Design review: a minibinder for a GPW/gp25 family protein

Target, a GPW/gp25 family protein from Pseudomonadota (possibly a single domain of it): MTTPITYTNITSAHWQPALGTPGDVVTGLRDIDQAIRIILTTPLGADPHRPEFGSRLFDYLDWPVNRVTPHLVRESVEAIRRWETRVTTEEVLVGIEAEHVTVRVRWRVADGVSQLTEVTYGRSTAA

Starting binder, 64 residues: MSEEDMEFLEFIMKQVFKNNGGSEEEEEEFLEYIEAIAGESDDFEEIKEEYFKKLLELLRERNQ

In silico complex, binder last:
């Protein structure tokens, strides 16, 4: 197998999430990866304790392809900065296809190596 | 407005240009614009919305 192993894949053998997890550093990065995914996939208002938690990406997913990218970039960067303060976002790349939007975030903690989180959304397009 | 706030606006601008195409010259012009409006306002949320509106106008003029 030649597929590179990312930090998010290292804990694939993790089977006891409530009890002692192997690789505390890897688990910490996995928790951050999960938090970023939750931030980007949670519409504002979905958490009744924190109605501002999440992102406004969903407001733009059906916008015209030629106009949507700046909004997706801004909303991703702002949401992560607001709700996941442990990371420095290094790069956000948006891929737009007829029925899918992909947001790729490259991030790191303080002195750590870069990590990649990718989220894919469906688009409802009539064109 | 703080140095942290300026770095954040610059970062967003760079990510938008990376995704939509932009030159280093356009980035430098936009940075000068941000600095000018930052000196005239004390409300970072207002500055953020003004700069993003201007960024969108720039991209529309190029991409139609």

The target's site comprised a helical face from Thr69 to Arg81, a neighbouring strand from Thr89 to Val94, and the loop residue Arg67. The binder laid its first helix along the helical face and strand, while its third helix met Pro70, His71, Arg74 and Glu78. Below, residues numbered up to 64 are the binder's and higher numbers are the target's. All structures, and every gain, loss or tie, were computed rather than measured. Each candidate was made from the best design so far, the incumbent, and compared with it.

1. The D5N, F30Q mutant looked like an improvement in predicted binding. Asn5, in the first helix, only grazed the target's Arg81, as Asp5 had. Position 30, in the second helix, made no lasting target contact as either Phe or Gln. The contacts did not explain the gain. Both mutations were carried forward in the new incumbent.

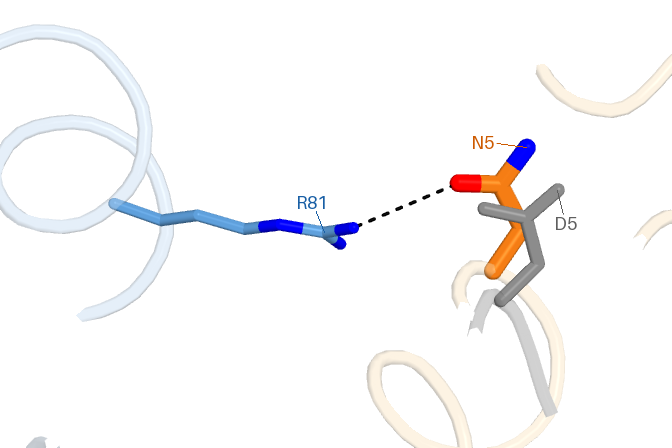
D5N beside target Arg81, with the old side chain gray, the new one orange and target residues blue. Dashes in these pictures mark polar contacts in a single prediction; the text goes by what most predictions agree on, which may be fewer bonds.

2. With Q15R and R60Y, predicted affinity worsened sharply. Gln15, in the first helix, had rested against the target's Glu91 and hydrogen-bonded to the Val92 backbone. Arg60, in the third, had touched the like-charged Arg67. The candidate could not be placed reliably on the target. A longer, charged Arg15 may have fitted the strand poorly, though Tyr60 could also have contributed.

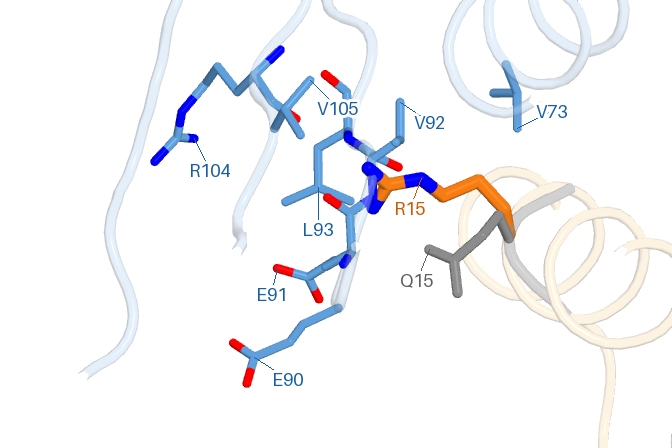
Q15R overlaid on the incumbent's pose, near target Val73 and Glu90 through Leu93.

3. F11Y and E49I produced much looser predicted binding than the incumbent. Phe11, in the first helix, had bridged the target's helix and strand through Val77, Thr89 and Glu90. Glu49, in the third, had formed a salt bridge with Arg74. No dependable pose emerged. Isoleucine could not supply that charge pair, and tyrosine's hydroxyl may have been awkward to accommodate.

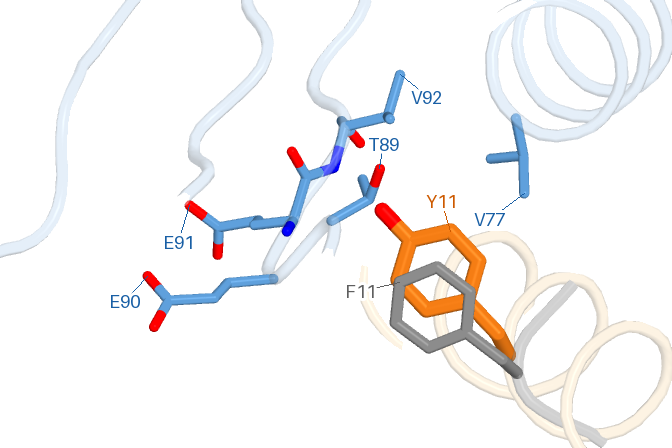
F11Y overlaid on the incumbent's pose, near target Val77 and Thr89 through Val92.

4. F11L and E49W greatly reduced predicted binding. Leu11 kept the target's Val77 and Thr89 but no longer reached Glu90. Trp49 merely brushed Arg74, giving up the salt bridge. The binder's Lys48 also ceased to sit near Arg74, but easing that possible repulsion apparently did not make up for the losses.

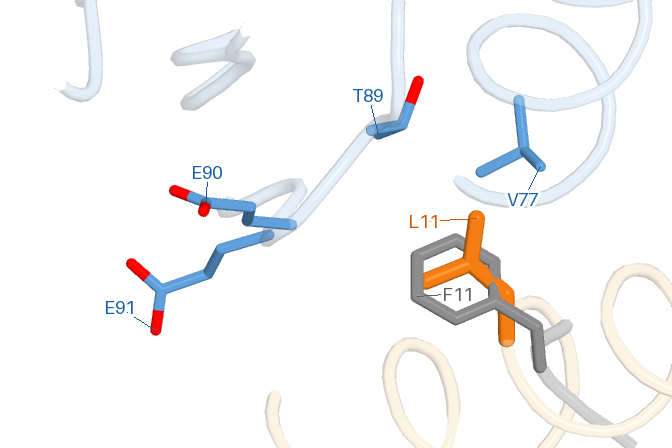
F11L with target Val77, Thr89, Glu90 and Glu91.

5. The K18L, N19D mutant looked like a large step backward in the predictions. Both positions lay in the first helix. Lys18 had paired with the target's Glu91 and leaned on Leu93, though it also sat near the like-charged Arg106. Asn19 had touched Thr69, Val73 and Leu93 while hydrogen-bonding to the backbone of Val92 and Val94. The candidate's placement was uncertain. Leucine removed the charge pair, and aspartate lacked the amide that lets asparagine both donate and accept hydrogen bonds. Either could have mattered.

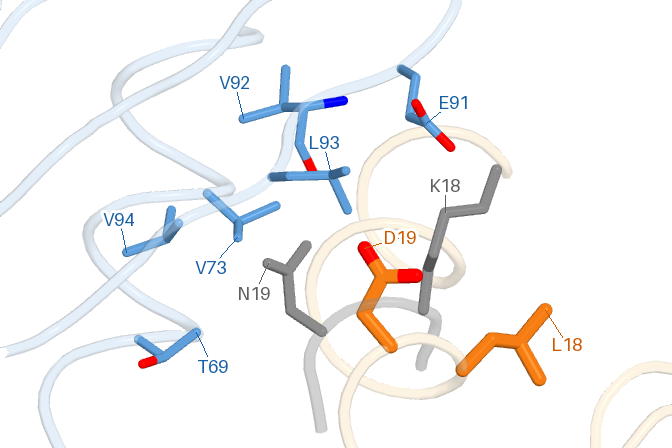
N19D and K18L overlaid on the incumbent's pose, near target Thr69, Val73 and Glu91 through Val94.

6. With Q15W and F52Y, computed affinity fell steeply. Phe52, in the third helix, had covered the target's Pro70, His71 and Arg74, while Gln15 had bonded to the Val92 backbone. The model settled on no trustworthy pose. Both replacements of Gln15 had now coincided with this result, suggesting a need for its slim amide, although Tyr52 was never tested separately.

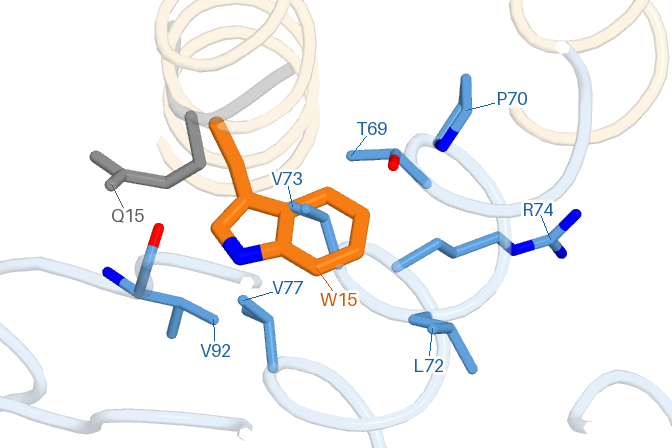
Q15W overlaid on the incumbent's pose, near target Pro70, Val73, Val77 and Val92.

7. F8Y and N20Y, both in the first helix, produced looser predicted binding. Tyr8 lay against the target's Val77, Glu78 and Arg81 just as Phe8 had. Tyr20 kept Asn20's contacts with Thr69 and Pro70 and added a hydrogen bond to the Asn66 backbone. The contacts offered no explanation for the decline, and an extra hydrogen bond was evidently no guarantee of improvement.

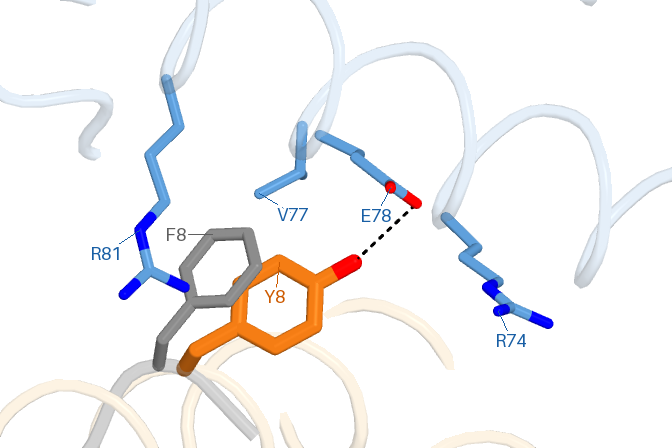
F8Y with target Arg74, Val77, Glu78 and Arg81.

8. N20E and F52W boosted predicted binding. Trp52 covered the same target residues as Phe52, namely Pro70, His71 and Arg74, and the binder's Leu56 picked up contact with His71. Glu20 kept Pro70 but let go of Thr69. The broader indole plausibly suited the two rings and the flat arginine group, but its contribution could not be separated from Glu20's. This candidate became the incumbent, with both mutations retained.

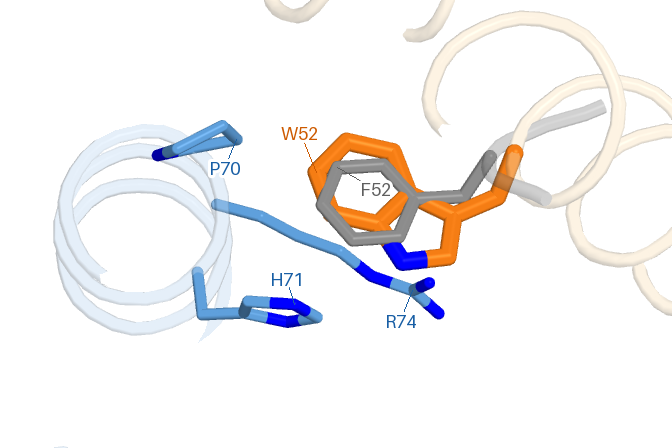
F52W with target Pro70, His71 and Arg74.

9. The F11H, E49Q mutant looked like a step backward in modelled binding. His11 traded Phe11's packing for a hydrogen bond to the target's Thr89 backbone. Neutral Gln49 lost the Arg74 salt bridge, and Glu20 left Pro70. The binder's Ile12 gained contact with Glu78 and Gln15 bonded to the Glu90 backbone, but these additions seemed a poor exchange for nonpolar packing and a charge pair.

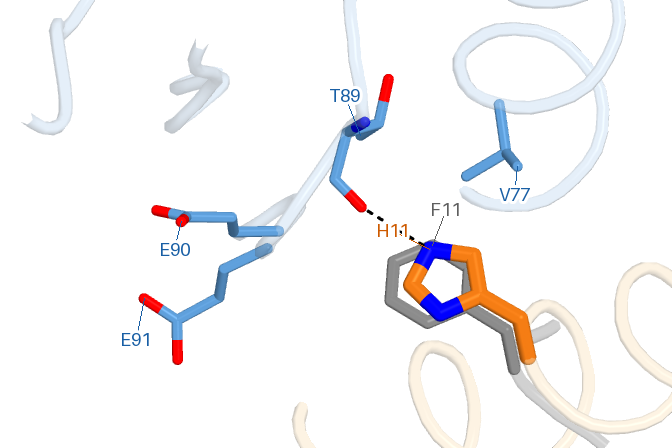
F11H with target Val77, Thr89, Glu90 and Glu91.

10. With I47V and K48R, both in the third helix, predicted affinity was roughly maintained. Neither Ile47 nor Val47 engaged the target consistently. Arg48 reproduced Lys48's salt bridge to Glu78 and its closeness to the like-charged Arg74, while Ile12 gained contact with Glu78. Either basic side chain appeared to serve. The incumbent stayed.

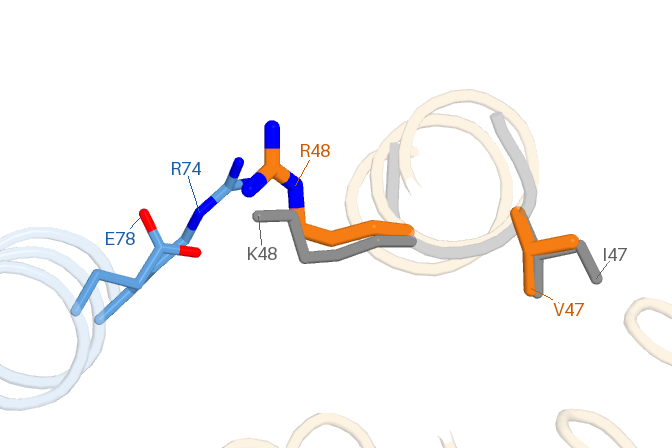
K48R and I47V, shown with target Arg74 and Glu78.

11. F8W and V16T produced weaker predicted binding than the incumbent. Trp8 retained the target's Glu78 and Arg81 but lost Val77. Thr16, in the first helix, kept Val16's contact with Pro70 but lost Val73. A bulkier ring and a more polar side chain had each given up a target valine, suggesting that covering this nonpolar strip mattered.

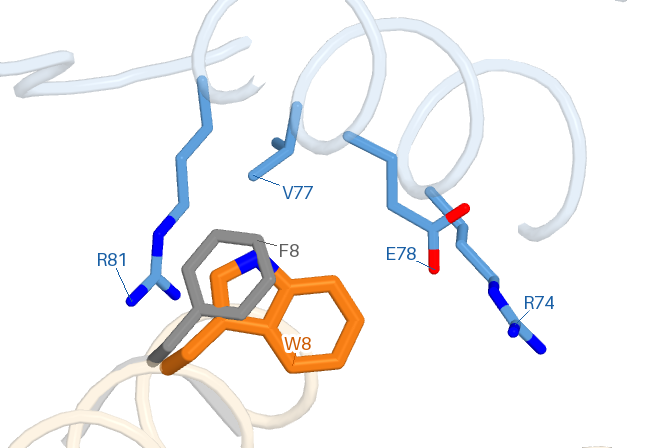
F8W with target Arg74, Val77, Glu78 and Arg81.

12. F11L and V16I reduced predicted binding. Leu11 again fell short of the target's Glu90. Ile16 preserved the contacts with Pro70 and Val73, and Gln15 added a hydrogen bond to the Glu90 backbone. The missing phenyl ring was the more visible cause, although isoleucine's extra bulk could not be excluded.

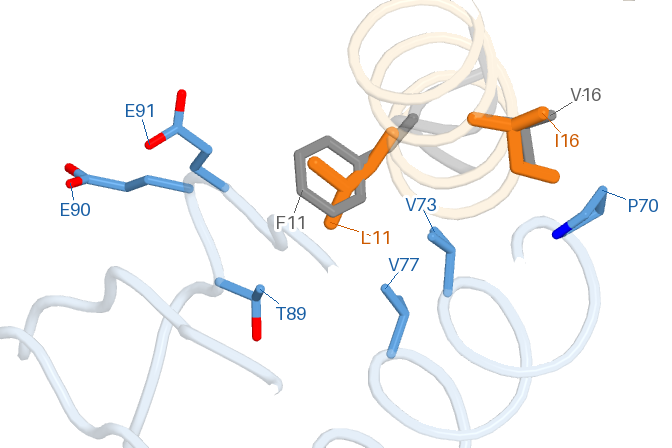
F11L and V16I with target Pro70, Val73, Val77 and Thr89 through Glu91.

13. The F11R, K48R mutant looked like a major setback in the predictions. Arg11 only skimmed the target's Val77 and Thr89, and the binder's Lys18 lost its packing against Glu91 and Leu93. Arg48 kept the Glu78 salt bridge and was no longer close to Arg74. Since K48R had been tolerated in candidate 10, the likelier cause was a flexible, charged side chain replacing Phe11.

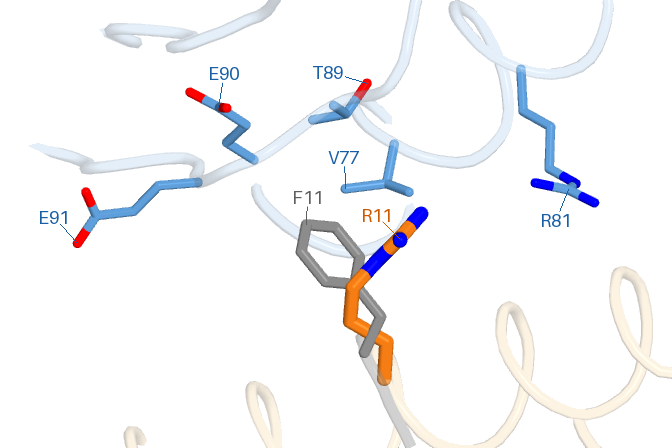
F11R with target Val77, Arg81 and Thr89 through Glu91.

14. With F8Y and E49K, predicted affinity worsened. Tyr8 hydrogen-bonded to the target's Glu78 and still touched Arg81, but lost Val77. Lys49 made no sustained contact, consistent with repulsion from Arg74. The binder's Lys48 also lost its Glu78 salt bridge, and Lys18 left Leu93. The charge reversal may have unsettled the pairing between the third helix and the target.

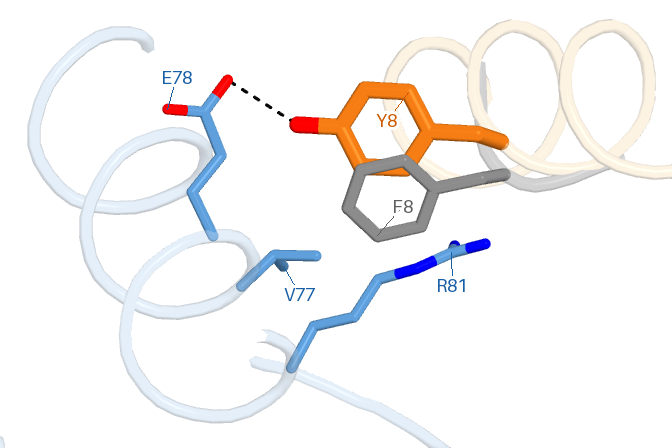
F8Y with target Val77, Glu78 and Arg81.

15. N19L and E20I produced far looser predicted binding. Asn19 had bonded to the target's Val92 and Val94 backbone, and Glu20 had rested on Pro70. The candidate had no convincing pose. Leucine, though close to asparagine in size, could make no side-chain hydrogen bonds. Together with candidate 5, this pointed toward the amide at position 19, without isolating it.

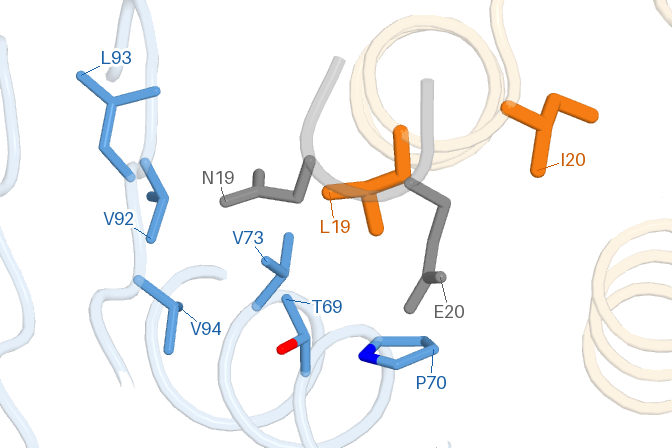
N19L and E20I overlaid on the incumbent's pose, near target Thr69, Pro70, Val73 and Val92 through Val94.

16. K48F and L56R, both in the third helix, strongly reduced predicted binding. Phe48 lay against the target's Arg74 in place of pairing with Glu78. Arg56 lost Leu56's packing on Pro70 and His71 and approached the like-charged Arg67. The binder's Glu45 took over the Arg74 salt bridge from Glu49, while Trp52 lost Arg74 and Lys18 lost Leu93. Both mutations appeared to mismatch their surroundings.

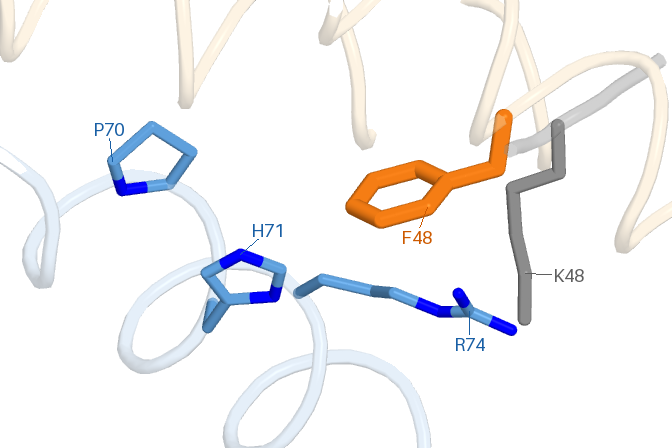
K48F near target Pro70, His71 and Arg74, with the incumbent overlaid on the candidate's pose.

The best design was candidate 8, carrying D5N, N20E, F30Q and F52W. Its predicted binding was far better than the starting binder's. Its interface was modelled with confidence and included a salt bridge from the binder's Glu4 to the target's Arg81.

Final binder: MSEENMEFLEFIMKQVFKNEGGSEEEEEEQLEYIEAIAGESDDFEEIKEEYWKKLLELLRERNQ

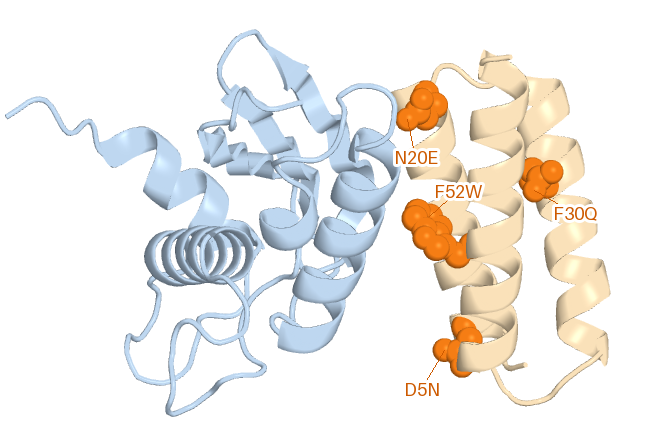
The whole final complex, target pale blue and binder pale orange, with side chains that differ from the start as orange spheres.

Because every candidate carried paired mutations, preferences at single positions remained inferences. In the binder's first helix, the predictions favored Phe8 and Phe11 around the target's Val77, supported by nonpolar Ile12, and a compact Val16 against Pro70 and Val73. Along the target's strand they favored the amides of Gln15 and Asn19 for backbone hydrogen bonds, with Lys18 opposite Glu91.

In the third helix they favored a large aromatic at 52, with tryptophan in the best design, and leucines at 56 and 59 around Pro70. They also favored matched charges: Lys or Arg at 48 for Glu78, and Glu49 for Arg74. The changes to avoid, on these predictions, were replacing either amide or either first-helix phenylalanine at the interface, removing the acid at 49, putting a positive charge at 56 near Arg67, and trading nonpolar packing for an extra hydrogen bond.